# Mutating a nanobody against an ArsR-family regulator

The target, an ArsR-family transcriptional regulator from Hyphomicrobiales: MIYPASDTALARVLKALGHPARLAIVRALLEQEGCCCGDIVRRLPLAQSTVSEHLRVLKEAGLVIGNIEGPRACYAIDRAAYATAISALSGLMPPAGAAGACQERTLLAAEDGQ

The starting nanobody: QVQLQESGGGLVQAGGSLRLSCAVSGITVSDANTYWYRQAPGKQRELVAIITIAGLPLYADSAKGRFTISRDNTKNTVYLQMDNLKPEDTAVYYCNARYDFDSYWGQGTQVTVSS

Predicted structure:
Amino acid sequence: MIYPASDTALARVLKALGHPARLAIVRALLEQEGCCCGDIVRRLPLAQSTVSEHLRVLKEAGLVIGNIEGPRACYAIDRAAYATAISALSGLMPPAGAAGACQERTLLAAEDGQ
Amino acid sequence: QVQLQESGGGLVQAGGSLRLSCAVSGITVSDANTYWYRQAPGKQRELVAIITIAGLPLYADSAKGRFTISRDNTKNTVYLQMDNLKPEDTAVYYCNARYDFDSYWGQGTQVTVSS
Repeated sequence: MIYPASDTALARVLKALGHPARLAIVRALLEQEGCCCGDIVRRLPLAQSTVSEHLRVLKEAGLVIGNIEGPRACYAIDRAAYATAISALSGLMPPAGAAGACQERTLLAAEDGQ
Repeated sequence: QVQLQESGGGLVQAGGSLRLSCAVSGITVSDANTYWYRQAPGKQRELVAIITIAGLPLYADSAKGRFTISRDNTKNTVYLQMDNLKPEDTAVYYCNARYDFDSYWGQGTQVTVSS
């Protein structure tokens, strides 16, 4: 089965977000404005080896930009990547009332036997 | 050194199509977010479309349903397919690549849509 390129791209980003430590890192970075926001991430109660691995995953997904390695690390959240992922995920939802709803009539009839 | 070169502009009748190209050198195009902007005479430059590092697109309202941004990693090039063109689409179109904290611009390509 060949998936649409946009679904493959979205899945890659969502997989990168699918870890509590990476969500904590992303939340911390989103609360900062400007470049080189790594100082707030270094204050999280996470081992530094764990932080380095999570940052690599986030950078490979395009959610983090900049240099994530070494004593001169300077990185930040990619707000466009975050915004486009949210837009893509929201786009999975059909417009309200556009598709037929699951048939509740059978369930309501069974419950309405009073 | 990073260079962006737009091409594919020109004169087209309303309802027609054009495909713009942004050829990128000096960086790998999949390591950058790429933006298409346009600027009509006497107006401010406005965003048209984004394609992110991950390959996810986002469009301005004026472009939705008519324009498609895409990326070819083997040619290190980003495209903007513009369909059902209107005179209001007449502008200079610019590509912009944002690689980490750096921003690079092309020189622009003119699109003129006649009625």

The target site combines small, mostly nonpolar helical residues, including Ala9, Val13, Ala61, Ala81 and Thr84, with loop residues such as Gly62 and Gly66. Target Arg12, Lys59, Glu60 and Asp78 supply charge. The binder meets this surface with Asn33 in CDR1, Thr52, Ile53, Leu56 and Leu58 in CDR2, and Asp100 and Phe101 in CDR3.

Both chains are numbered sequentially, without an antibody scheme. Each variant mutates the working design, the best binder so far, and is compared with it. All structures and binding effects are computed, not measured, and may be mistaken.

Variant 1. T52A/F101N decreases predicted affinity. Binder Thr52 originally rests against target Ala81 and Thr84, while the ring at 101 covers a patch including target Cys35, Ile65 and Tyr75. Both mutations remove nonpolar surface, which may matter, but the variant's placement is too uncertain to show new contacts.

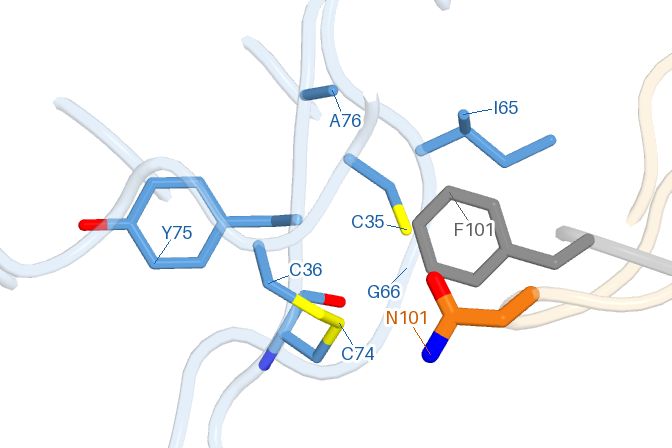
F101N beside target Cys35, Ile65 and Tyr75, with the old side chain gray, the new one orange and target residues blue. These views use one predicted model apiece and draw its polar contacts as dashes; some don't hold up in repeat predictions, and the text doesn't count them.

Variant 2. With T52N/I53V/A54L, predicted affinity decreases sharply. Binder Ile53 normally lies against target Gly62, and binder Ala54 grazes target Arg12 and Ala61. No reliable complex emerges, so a poor fit of the reshaped CDR2 is only a possibility.

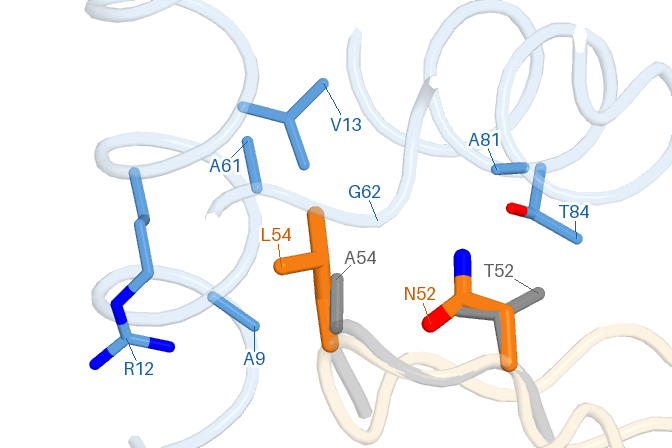
T52N/A54L overlaid on the earlier pose, near target Arg12, Ala61 and Ala81.

Variant 3. N33D/L58F/F101Y brings a large decrease in predicted affinity. Binder Asn33 starts out hydrogen-bonded to target Asp78, so aspartate could set two negative charges together. Positions 58 and 101 also grow, however, and without a dependable structure their effects cannot be separated.

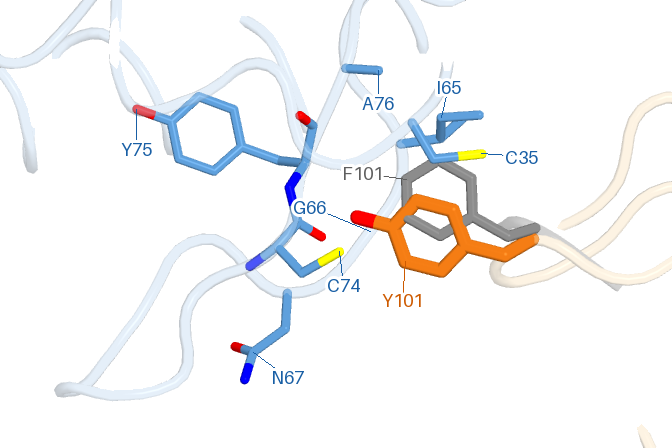
F101Y overlaid on the earlier pose, near target Cys35, Ile65 and Tyr75.

Variant 4. For L56T/D100Y, predicted affinity decreases greatly. Binder Leu56 ordinarily nestles among target Ala9, Leu10, Thr84 and Ala85, and binder Asp100 forms a salt bridge with target Lys59. Threonine offers less hydrophobic surface and tyrosine lacks the charge. Either could hurt, though the new arrangement is unresolved.

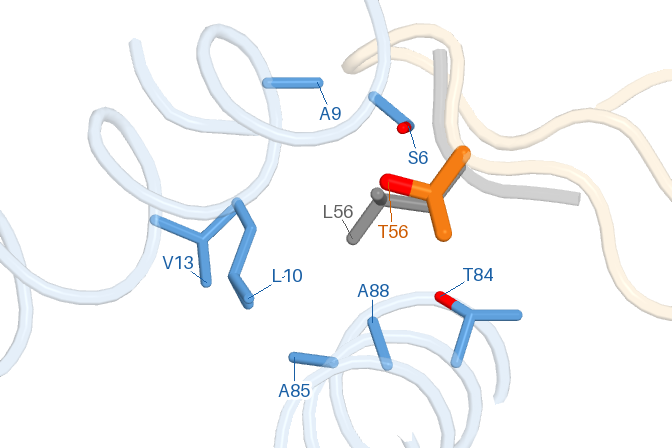
L56T overlaid on the earlier pose, among target Ala9, Leu10 and Thr84.

Variant 5. T52I/L56F/L58Y decreases predicted affinity by a wide margin. All three original side chains touch target Thr84, and all three replacements are larger. Crowding against that helix is plausible, but the model cannot place this binder with confidence.

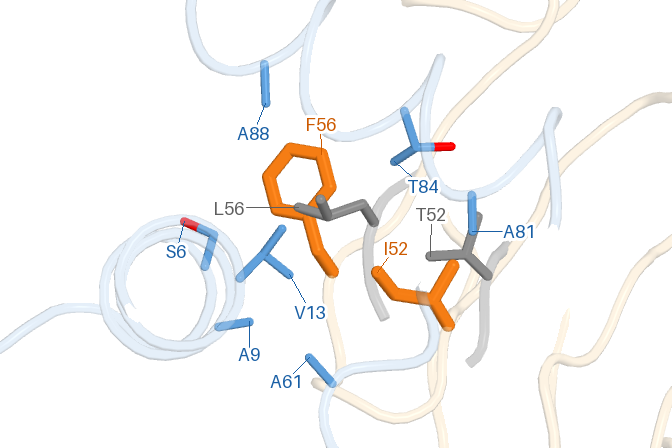
T52I/L56F near target Ala9, Ala81 and Thr84.

Variant 6. After I53V/L58V/F101G, predicted affinity decreases steeply. The mutations trim side chains that met target Gly62, Thr84 and the Ile65 patch, respectively, and glycine can loosen a loop. With no trustworthy view of the new contacts, the cause stays open.

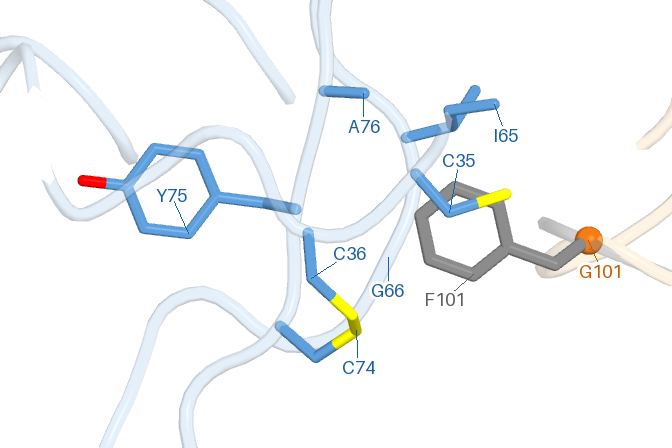
F101G overlaid on the earlier pose, near target Ile65, Gly66 and Cys74.

Variant 7. Y35L/F101L gives a decrease in predicted affinity. In CDR1, binder Tyr35 brushes target Ala80, whereas leucine finds no lasting partner. Binder Leu101 still reaches target Ile65, Gly66 and Cys74 but loses Cys35, Tyr75 and Ala76. That lost packing need not be the cause, since the tyrosine disappears too.

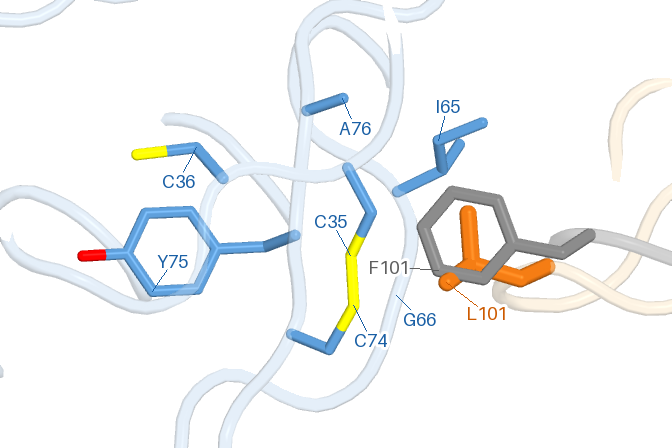
F101L beside target Ile65, Gly66 and Cys74.

Variant 8. With Y35M/L56M/D100Q, predicted affinity decreases substantially. Neutral glutamine cannot preserve the salt bridge to target Lys59, and flexible methionine replaces the branched leucine beside target Ala9 and Leu10. These remain suggestions, as the modelled complex is unreliable.

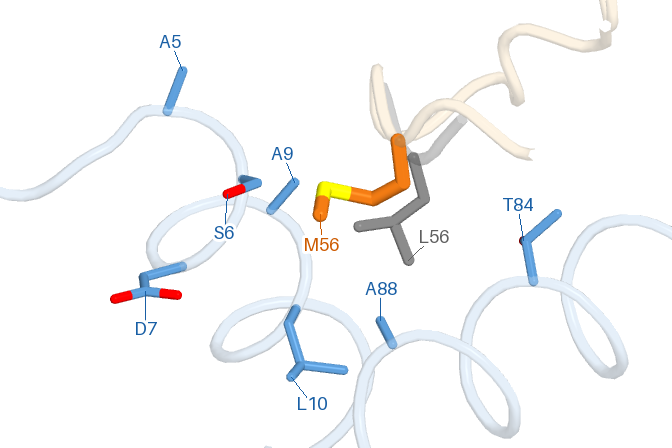
L56M overlaid on the earlier pose, near target Ala9, Leu10 and Thr84.

Variant 9. P57T/L58G/F101A increases predicted affinity and becomes the working design. Binder position 57 still only skims target Thr84, and now so does 58. Binder Ala101 gives up the ring's packing and just grazes target Gly66 and Asn67. The gains lie elsewhere: binder Asn33 hydrogen-bonds to the target Gly62 backbone, binder Tyr35 hydrogen-bonds to target Asp78, and binder Ile50 meets target Ala81. Meanwhile, binder Thr52 and Leu56 lose their packing against target Thr84, and binder Asp100 loses its hydrogen bond to target Gly66. Shedding bulk and a rigid proline may let the nanobody settle differently, though no single mutation can take the credit.

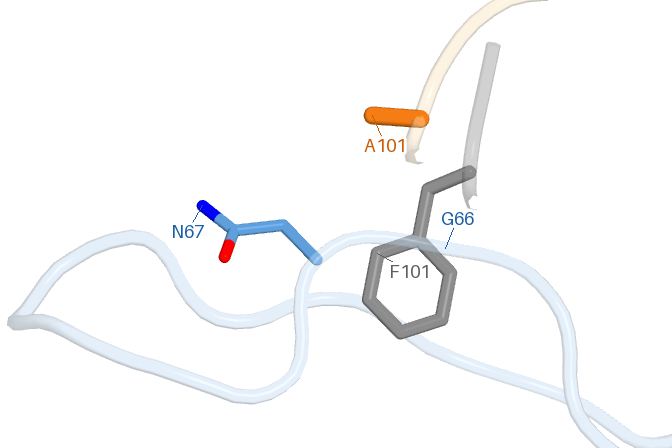
F101A near target Gly66 and Asn67, with the old binder overlaid on the new pose.

Variant 10. With A54P/R98K, predicted affinity increases, and both mutations carry forward. Binder Pro54 keeps alanine's contacts with target Ala9 and Arg12 and adds Ala61. In CDR3, Lys98 brushes target Ile65, as arginine did, and also Asp78. Extra packing or a weak charge attraction could contribute.

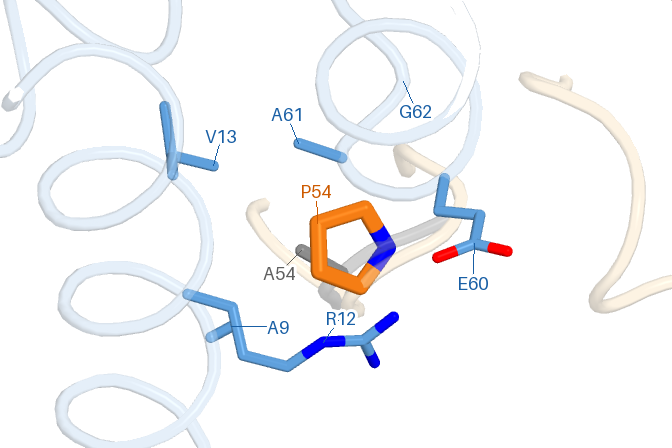
A54P beside target Ala9, Arg12 and Ala61.

Variant 11. T52I/P54A/Y99H yields an increase in predicted affinity and is the new working design. Binder Ala54 no longer leans on target Ala9 but stays against Arg12 and Ala61, and its backbone now hydrogen-bonds to both. Unlike proline, alanine has a backbone NH to donate. Yet alanine was here earlier without those bonds, so its surroundings probably matter. Binder Ile52 offers target Ala81 a more hydrophobic partner than threonine did, while position 99 makes no stable contact before or after.

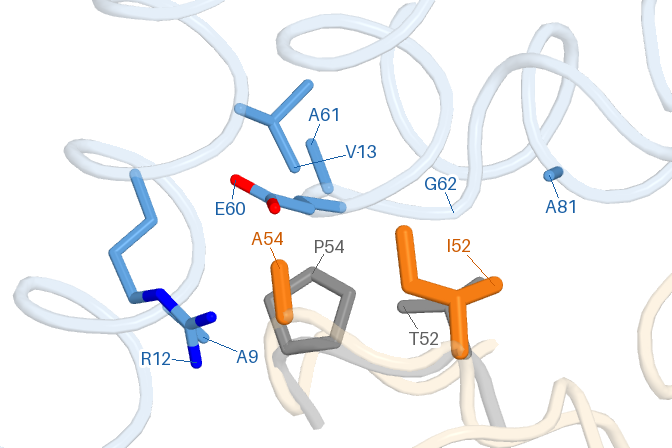
T52I/P54A near target Arg12, Ala61 and Ala81.

Variant 12. T28S/S103E leaves predicted affinity essentially unchanged. Neither position, in CDR1 and CDR3 respectively, engages the target steadily with either side chain. The backbone hydrogen bond from binder Ala54 to target Arg12 disappears at little apparent cost. The working design stays as it is.

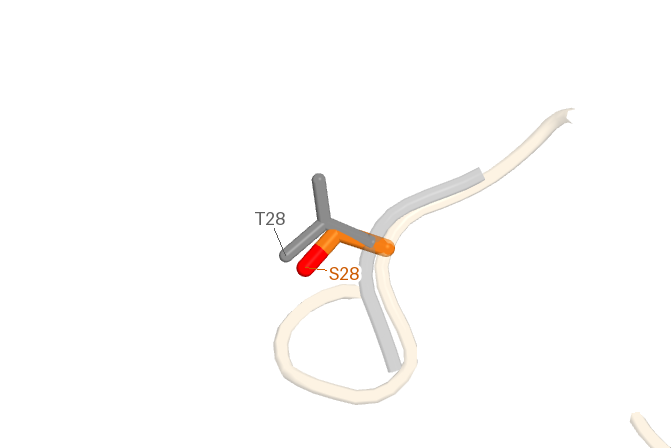
T28S, with no target residue close enough to draw.

Variant 13. For L56R/G58S/D100G, predicted affinity decreases sharply. By now binder Leu56 fits among target Ala9, Leu10, Val13, Thr84, Ala85 and Ala88, a largely nonpolar patch likely to disfavor arginine. Glycine at 100 also removes the charge paired with target Lys59. The variant's own contacts cannot be assigned reliably.

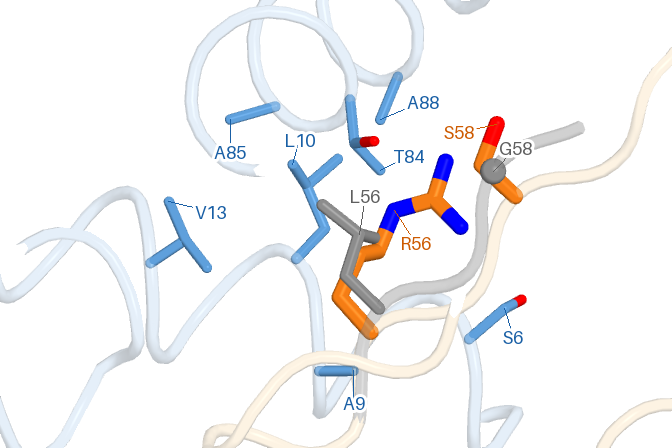
L56R/G58S near target Ala9, Val13 and Thr84.

Variant 14. I52E/L56M/G58A produces a large decrease in predicted affinity. Glutamate brings a charge where binder Ile52 met the methyl group of target Ala81, and methionine may suit the neighboring patch less well than leucine. No convincing binding geometry is available to test either idea.

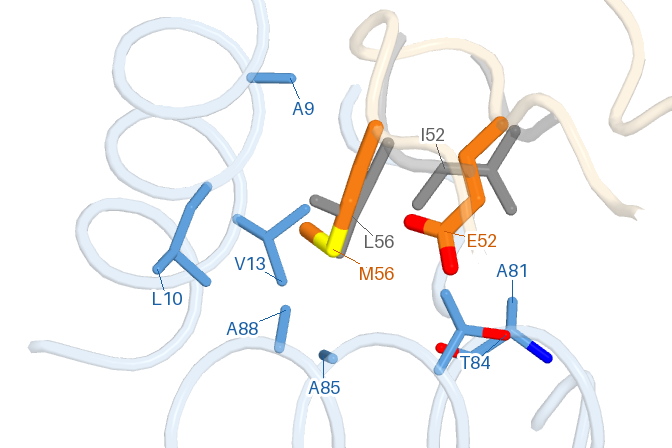
I52E/L56M near target Leu10, Ala81 and Thr84.

Variant 15. With I52V/A54L/L56V, predicted affinity decreases. Binder Val52 adds contacts with target Gly62 and Thr84, but the shorter binder Val56 loses target Leu10, Ala85 and Ala88. Binder Leu54 gains target Val13 while giving up both backbone hydrogen bonds, and binder Asn33 stops pressing against target Gly62. The losses seem to outweigh the gains.

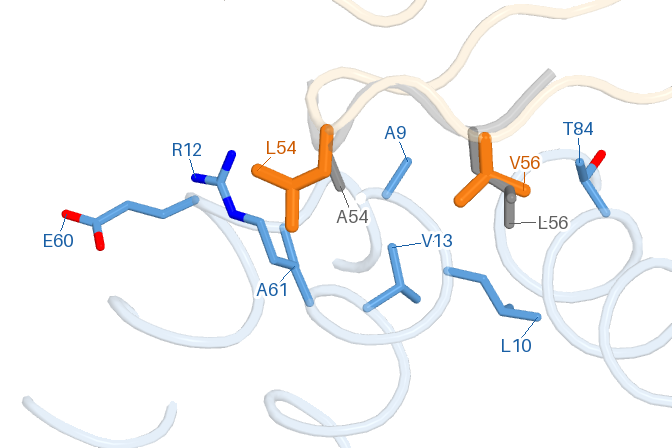
A54L/L56V among target Ala9, Arg12, Val13 and Ala61.

Variant 16. I53T/L56A/A101D decreases predicted affinity. Binder Thr53 stays against target Gly62 and adds hydrogen bonds to the backbone of target Glu60, Ala61 and Gly62. Binder Asp101 bonds to the backbone of target Asn67, which alanine only grazed. Binder Ala56, however, scarcely reaches the patch that leucine filled. New polar bonds must displace water and may not repay that lost packing.

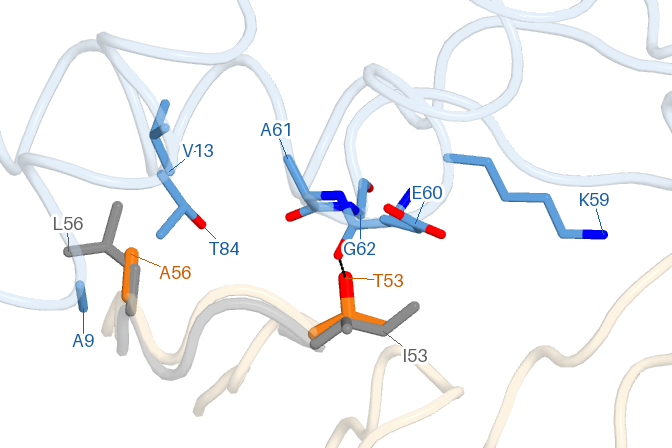
I53T/L56A near target Ala9, Glu60, Gly62 and Thr84.

Variant 17. After I53S/G55N, predicted affinity decreases. Binder Ser53 trades isoleucine's packing against target Gly62 for hydrogen bonds to the backbone of target Glu60 and Gly62. Binder Asn55 lightly touches target Ala9, as glycine did, and also Arg12. Nonpolar cover at 53 may be worth more than these bonds, or the loop may need glycine's flexibility at 55.

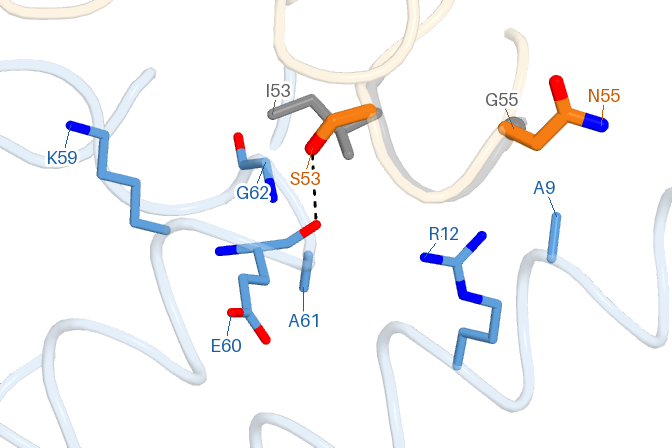
I53S/G55N near target Arg12, Glu60 and Gly62.

The best design is variant 11, with predicted affinity far above the start and a confidently modelled interface. It carries T52I/P57T/L58G/R98K/Y99H/F101A, position 54 having returned to alanine.

Its sequence: QVQLQESGGGLVQAGGSLRLSCAVSGITVSDANTYWYRQAPGKQRELVAIIIIAGLTGYADSAKGRFTISRDNTKNTVYLQMDNLKPEDTAVYYCNAKHDADSYWGQGTQVTVSS

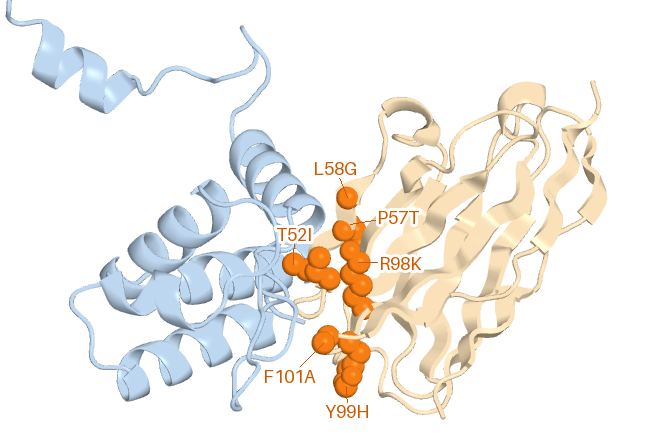
The final complex, with the target pale blue, the binder pale orange and side chains that differ from the start as orange spheres.

Against this target, the predictions favor an aliphatic CDR2 face. Binder Leu56 fills the patch between target Ala9 and Ala85, binder Ile50 and Ile52 cover target Ala81, and binder Ile53 covers target Gly62. A small alanine at 54 accompanies backbone bonding to target Arg12 and Ala61. Polar partners complete the interface: binder Asn33 and Tyr35 for target Asp78, and the negative binder Asp100 for target Lys59. Positions 58 and 101 can be small, at least alongside binder Thr57.

The predictions argue against replacing binder Leu56 or Asp100, putting a negative charge at 33 or 52, shrinking the side chain at 53, or placing a bulky leucine at 54. Every variant combines mutations, so each of these preferences is an inference.